A tryptophan on a β-strand is the landmark of this site on RsfS, the ribosomal silencing factor of an Armatimonadota bacterium. On one side lies a helical stretch rich in aromatic residues, and on the other are charged side chains and a leucine-bearing loop.

Target: MTTEEKVSVVLQALDERKAQEIRVLDVSERTQLTDRLIICSGTSNIHIRAVVDRILEMMKERGIKGIRCEGYREARWVLIDFGDVVVHVFDPEERAYYRLEEFWTRAPRPAEASLPASQAG

Starting design, a 91-residue minibinder: MKVSEEEKEFFKRVAEALKRMAEAENAEEMNRIIKEELPELMKVAKESNYQYLIWIMRKIYRKFKTTGDIEVVREDIEFAAEYFEELYKRR

Structure prediction before any mutation:
Amino acid sequence: MTTEEKVSVVLQALDERKAQEIRVLDVSERTQLTDRLIICSGTSNIHIRAVVDRILEMMKERGIKGIRCEGYREARWVLIDFGDVVVHVFDPEERAYYRLEEFWTRAPRPAEASLPASQAG
Amino acid sequence: MKVSEEEKEFFKRVAEALKRMAEAENAEEMNRIIKEELPELMKVAKESNYQYLIWIMRKIYRKFKTTGDIEVVREDIEFAAEYFEELYKRR
Repeated sequence: MTTEEKVSVVLQALDERKAQEIRVLDVSERTQLTDRLIICSGTSNIHIRAVVDRILEMMKERGIKGIRCEGYREARWVLIDFGDVVVHVFDPEERAYYRLEEFWTRAPRPAEASLPASQAG
Repeated sequence: MKVSEEEKEFFKRVAEALKRMAEAENAEEMNRIIKEELPELMKVAKESNYQYLIWIMRKIYRKFKTTGDIEVVREDIEFAAEYFEELYKRR
């Protein structure tokens, strides 16, 4: 499966289970560890598990299995690593506390990222 | 208080270990730092369910071990160090 096919399958699973506040981030130019982050929220630990279960089920139907999940039992922050696509399913309080998506979407640091040619603030 | 002193101290140790790794000059040095730092950090991360720490350390470790090239992972190590540093400094 291509990266885009994996994203499409995950998004379909998220829609079917009504995951909330879905963000898809292209991180392929910022990290060597993965290409896409998909970040979303569930409303309870039961809902989060249902979302994760559906993602894994749909990917298994397409031949992707043996996937490691972190945090499934507690279901407050579940991380699913498909290699080039990583999915984060959060409880809203955990999402607000850790601010993972904000950290990935913020502007590069001026000194480290080689300032845009125009200027630094 | 939202974050215990123990949690802040742990994230500080994580950031410091990652900074040491980012400063490694060669693969032998990085392997040495990994052997010194990661076993205890990963044990605590698993016991405390720090999923992102578990994931990012495994991905960095795997990429490093499969390539043998510290430059492939250096920026990711620096990025991770910055994240955990900001996390423990936040109220």

All structures and binding effects here are computed predictions, not measurements. The binder's helix 3 lies across the target's strands near that tryptophan, Trp77, while helix 4 runs from the target's Thr31 to its Tyr98 and Phe103. Each round alters the working design, the best binder so far, and is compared with it.

## Round 1: positions 3, 59, 76 and 87

Alanine in place of Val3, isoleucine in place of Lys59 and Leu87, and glycine in place of Asp76 together score far below the starting design. In helix 3, Lys59 forms a salt bridge with target Asp81. In helix 4, Asp76 hydrogen-bonds to target Thr31 and the Gln32 backbone. Val3 and Leu87 touch the target's Tyr97 and Tyr98, respectively. The variant cannot be placed reliably; losing polar anchors is a plausible cause, but no single change can be blamed.

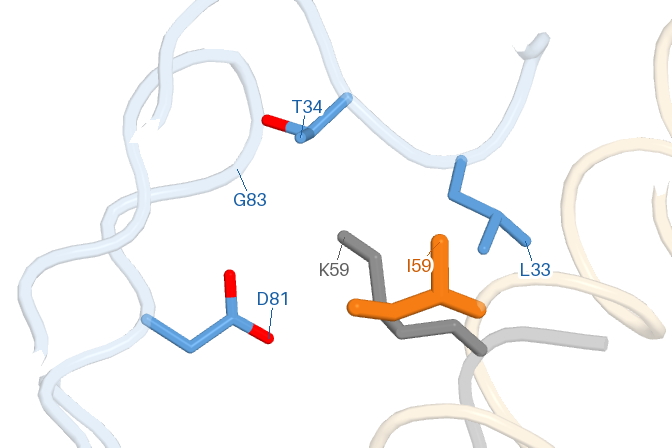
Isoleucine in place of Lys59 near target Leu33 and Asp81, with the old side chain gray, the new one orange and target residues blue. Each close-up shows one of several predicted models, with close polar atoms joined by dashes; the text follows the consensus of the predictions, so the two can differ.

## Round 2: position 79

Tyrosine in place of Phe79, in helix 4, is predicted to be neutral. The ring keeps target Phe103 but trades Trp104 for Pro108 and Arg109, and binder Glu82 loses its salt bridge to target Arg106. Gains and losses may cancel, and phenylalanine stays.

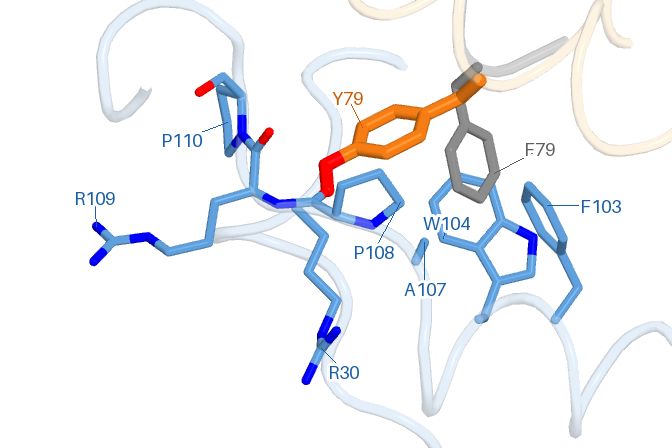
Tyrosine in place of Phe79, with target Phe103, Trp104, Pro108 and Arg109.

## Round 3: position 83

Leucine in place of Tyr83, in helix 4, is inferior by the score. The tyrosine rests on target Leu100 and Phe103 and hydrogen-bonds to the Tyr98 backbone. Leucine yields no dependable pose, perhaps because a shorter, wholly nonpolar side chain suits this partly polar spot poorly.

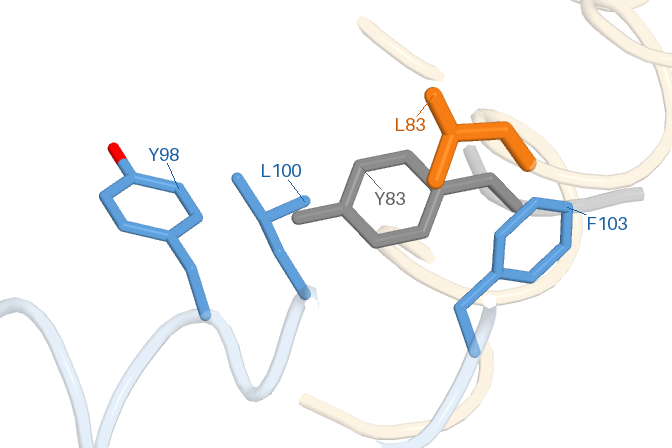
Leucine in place of Tyr83, with target Tyr98, Leu100 and Phe103.

## Round 4: positions 51, 54, 55 and 82

Tyrosine in place of Gln51, Trp55 and Glu82, with histidine in place of Ile54, is predicted to be harmless but brings no gain. In helix 3, Tyr51 hydrogen-bonds to target Glu74 instead of the Trp77 backbone, and position 54 still only grazes Glu70. Tyr55 keeps the packing on the target's strands without the hydrogen bond to Asp81. In helix 4, Tyr82 gives up salt bridges to target Arg106 and Arg109 for a hydrogen bond to the latter. None is kept.

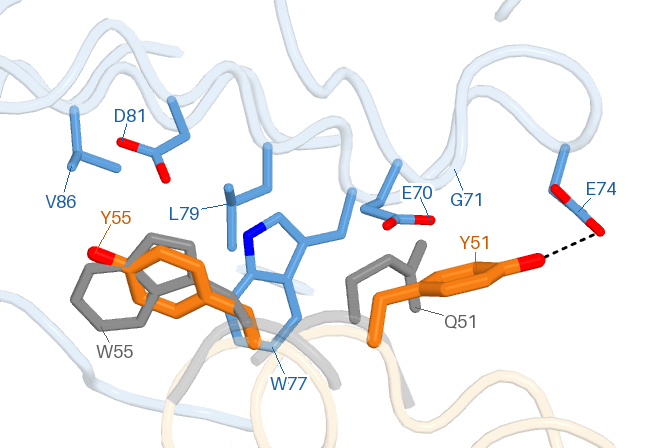
Tyrosine in place of Trp55 and Gln51, with target Glu70, Glu74, Trp77, Leu79 and Asp81.

## Round 5: positions 58, 76, 79 and 87

Alanine in place of Arg58, asparagine in place of Asp76, leucine in place of Phe79 and lysine in place of Leu87 are strongly disfavored by the calculation. No reliable pose emerges. The set removes helix 3's salt bridge to target Glu70, alters the residue bonded to Thr31, takes a ring away from Phe103 and puts a charge by Tyr98. Any of these could contribute.

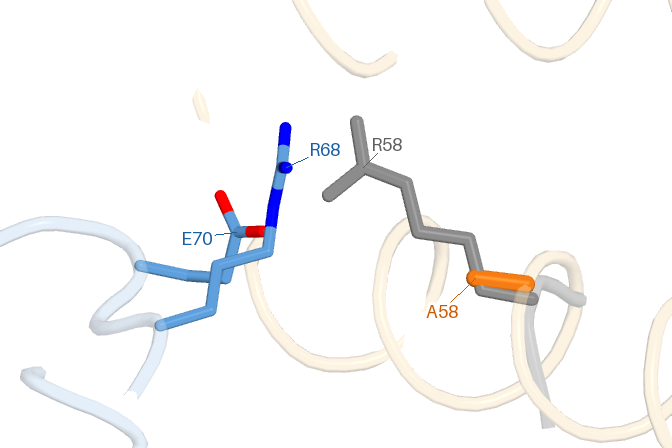
Alanine in place of Arg58, laid onto the earlier design's pose, with target Arg68 and Glu70.

## Round 6: position 87

Histidine in place of Leu87, late in helix 4, is predicted to be highly deleterious. Leucine lies against the ring of target Tyr98, whereas the variant finds no convincing placement. The spot probably prefers an aliphatic side chain to a rigid, polar ring.

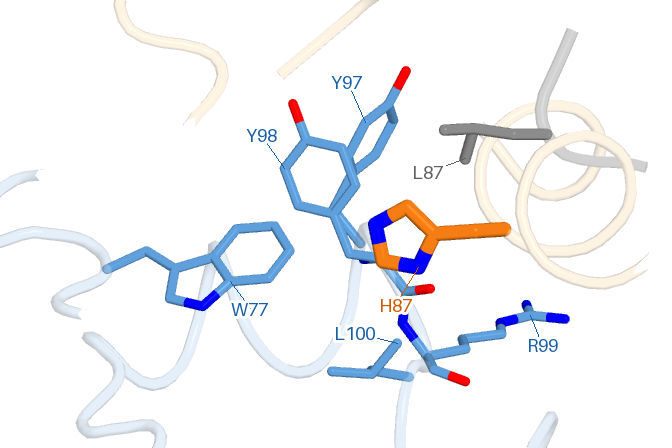
Histidine in place of Leu87, laid onto the earlier design's pose, with target Trp77, Tyr98 and Leu100.

## Round 7: positions 50, 55, 59 and 60

Glutamate in place of Tyr50, tyrosine in place of Trp55 and Lys59, and alanine in place of Ile60 score below the working design. Loop residue Glu50 gains a hydrogen bond to target Tyr98, and the new helix 3 tyrosines bond to the backbone of target Leu33 and Gln32. However, the polar links to target Asp81 vanish, position 60 leaves Leu33, and binder Glu82 loses its bridge to Arg106. The new bonds apparently do not repay these losses.

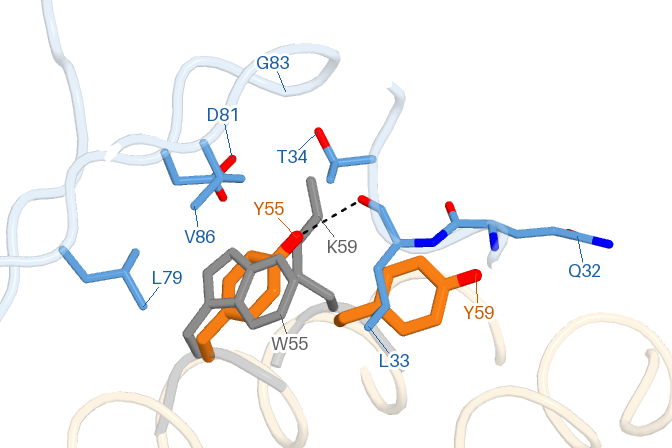
Tyrosine in place of Trp55 and Lys59, with target Gln32, Leu33, Leu79 and Asp81.

## Round 8: position 83

Valine in place of Tyr83 is predicted to be harmful, and the pose is uncertain. Like leucine, it is nonpolar and may fall short of the target's Leu100 and Phe103. Its β-branching also tends to suit helices poorly.

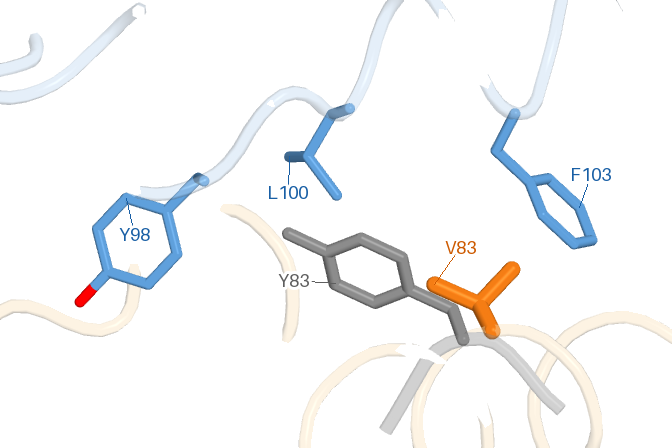
Valine in place of Tyr83, with target Tyr98, Leu100 and Phe103.

## Round 9: position 87

Valine in place of Leu87 is superior by the score and enters the working design. It still touches target Tyr98, and binder Arg90 gains a hydrogen bond to that residue's backbone. The smaller aliphatic side chain may let the end of helix 4 settle closer.

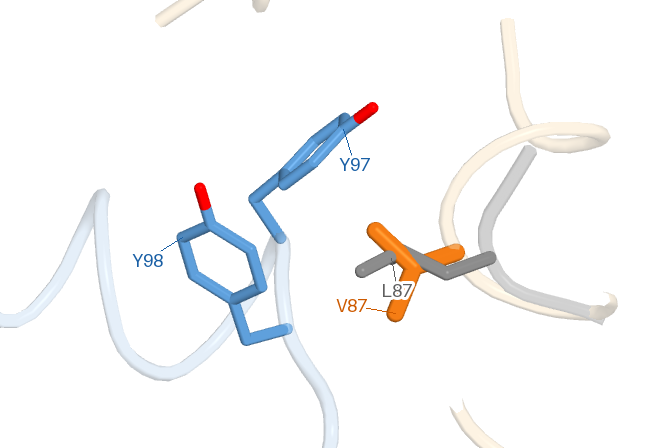
Valine in place of Leu87, with target Tyr97 and Tyr98.

## Round 10: position 51

Proline in place of Gln51 is predicted to be beneficial and is carried forward. Packing on target Glu70 and Trp77 persists, though the hydrogen bond to the Trp77 backbone goes. Binder Asn49 now meets target Glu74, and binder Ile54 meets Glu70. Proline often fits a helix's first turn, and here it may steady the start of helix 3.

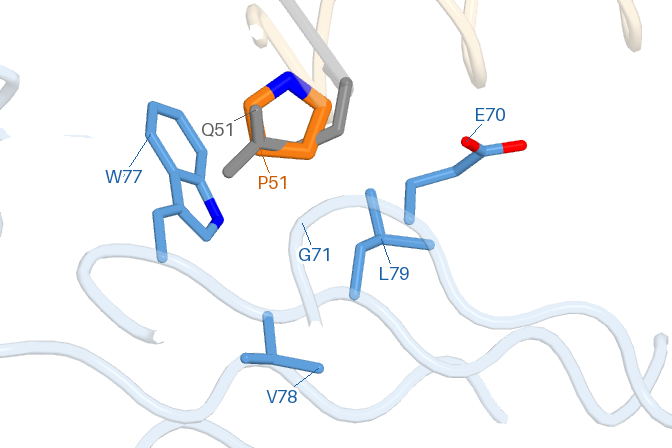
Proline in place of Gln51, with target Glu70, Gly71 and Trp77.

## Round 11: position 52

Histidine in place of Tyr52, in helix 3, scores far below the working design. It retains target Trp77 and Leu100 but loses His88, and a new hydrogen bond from binder Lys63 to target Gln32 does not compensate. The smaller, more polar ring likely fills this largely hydrophobic hollow less well.

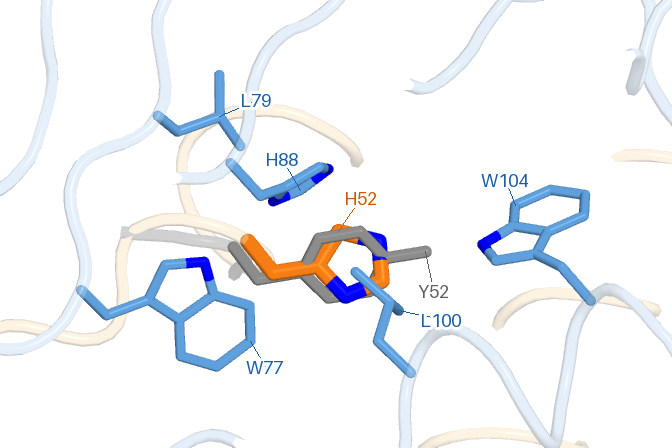
Histidine in place of Tyr52, with target Trp77, His88 and Leu100.

## Round 12: positions 1, 35, 62 and 87

Leucine in place of Met1 and Val87, aspartate in place of Lys35 and glutamate in place of Arg62 are favored by the calculation, and all join the working design. The N-terminal residue loses its contact with target Glu94, while the restored Leu87 touches Tyr98 as valine did. Positions 35 and 62, in helices 2 and 3, have no lasting target contact before or after. The contacts do not explain the gain, and no single change can take the credit.

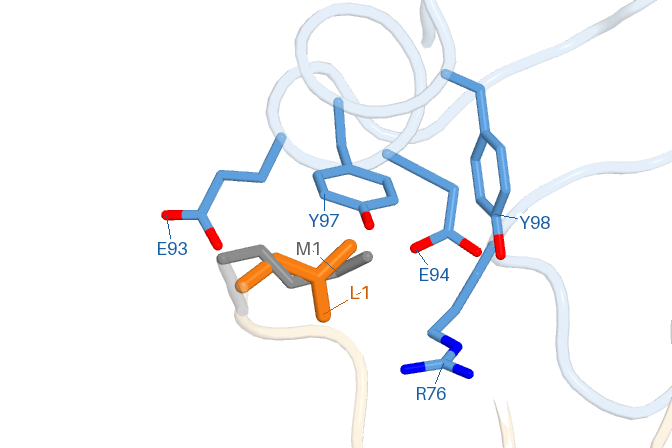
Leucine in place of Met1, with target Glu93, Glu94 and Tyr97.

## Round 13: positions 50, 60, 83 and 87

Lysine in place of Tyr50, methionine in place of Ile60, glutamine in place of Tyr83 and isoleucine in place of Leu87 score level with the working design and are not adopted. Position 50 still only brushes target Tyr98, and Met60 keeps Leu33. Gln83 holds target Phe103 but loses Leu100 and the bond to the Tyr98 backbone, while binder Arg90 gains such a bond and Ile87 adds Phe103. Binder Ile56 and Glu82 lose packing contacts. Tyr83 thus seems replaceable in this setting, possibly because its neighbors compensate.

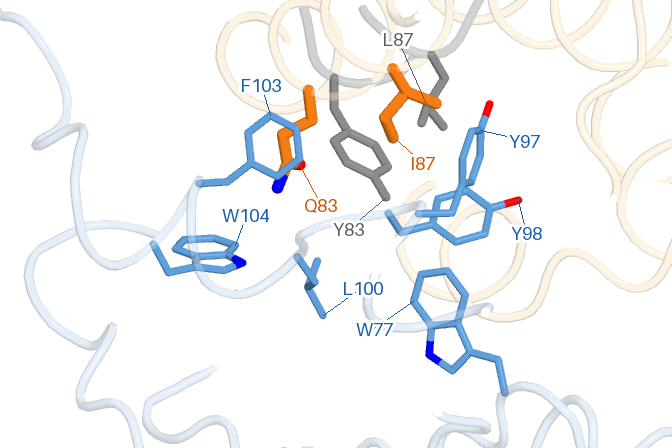
Glutamine in place of Tyr83 and isoleucine in place of Leu87, with target Tyr98, Leu100 and Phe103.

## Round 14: position 3

Isoleucine in place of Val3, in the N-terminal loop, is predicted to be neutral. Both rest on target Tyr97, so the extra carbon appears to add little. Valine remains.

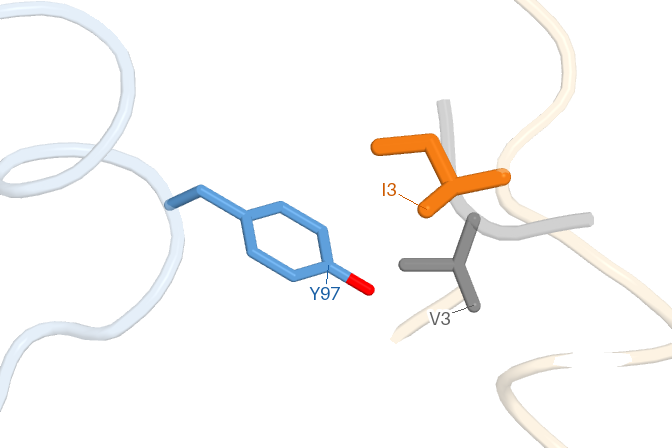
Isoleucine in place of Val3, with target Tyr97.

## Round 15: position 1

Valine in place of Leu1 is neither favored nor disfavored by the calculation, and leucine stays. Valine reaches target Glu93 and Tyr97 where leucine has no stable partner, but contacts from a presumably mobile terminus may be worth little.

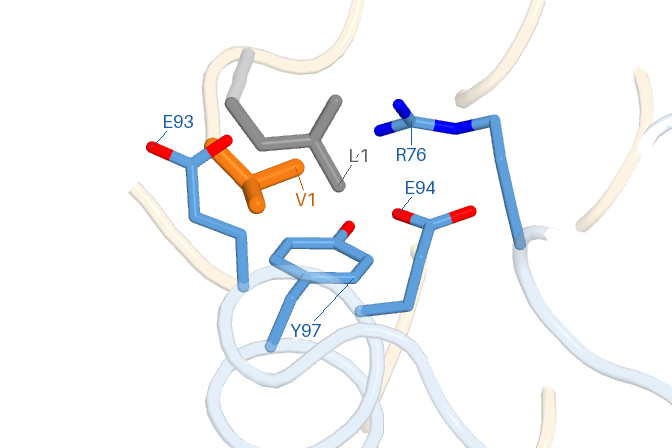
Valine in place of Leu1, with target Glu93 and Tyr97.

## Round 16: position 55

Phenylalanine in place of Trp55, in helix 3, is predicted to be harmless, though no better, so tryptophan stays. The smaller ring still covers target Leu79, Asp81 and Val86, but loses Thr34 and the hydrogen bond to Asp81. Binder Lys59 gains a bond to the target's Leu33 backbone. Aromatic packing seems to matter more here than the indole's hydrogen bond.

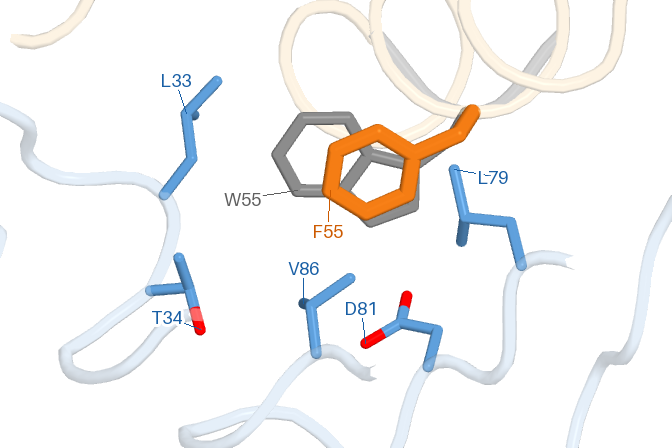
Phenylalanine in place of Trp55, with target Thr34, Leu79, Asp81 and Val86.

## The resulting design

The best design is that of round 12, which scores far above the start and has a confidently predicted interface. It differs from the start by Leu1, Asp35, Pro51 and Glu62.

Final sequence: LKVSEEEKEFFKRVAEALKRMAEAENAEEMNRIIDEELPELMKVAKESNYPYLIWIMRKIYEKFKTTGDIEVVREDIEFAAEYFEELYKRR

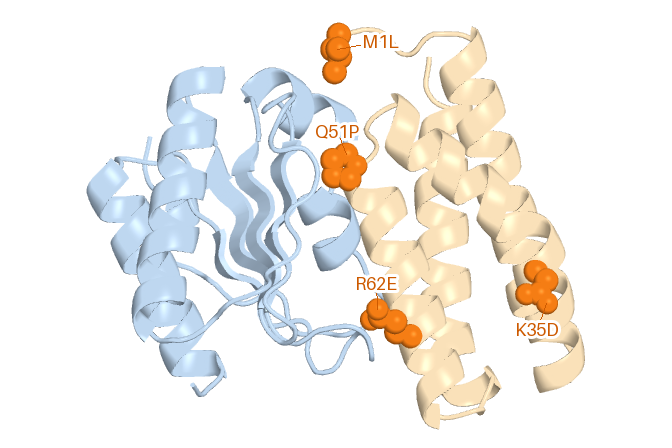
The final complex, with the target pale blue, the binder pale orange and side chains that differ from the start as orange spheres.

## What the target wants

On helix 3, the predictions favor proline at 51 and tyrosine at 52 against the target's Trp77, His88 and Leu100. They accept tryptophan or phenylalanine at 55 over target Leu79 and Val86. On helix 4, they favor an aliphatic residue at 87 against target Tyr98, and phenylalanine or tyrosine at 79 against Phe103. Tyrosine is the best-supported choice at 83, with glutamine tolerated alongside other changes.

The binder's Arg58, Lys59 and Asp76 make polar links to the target's Glu70, Asp81 and Thr31, respectively, and its Ile60 covers Leu33. These look worth keeping, although none was changed alone. The predictions argue against histidine at 52 or 87 and against leucine or valine at 83, and they show no reward for the extra N-terminal contacts tried.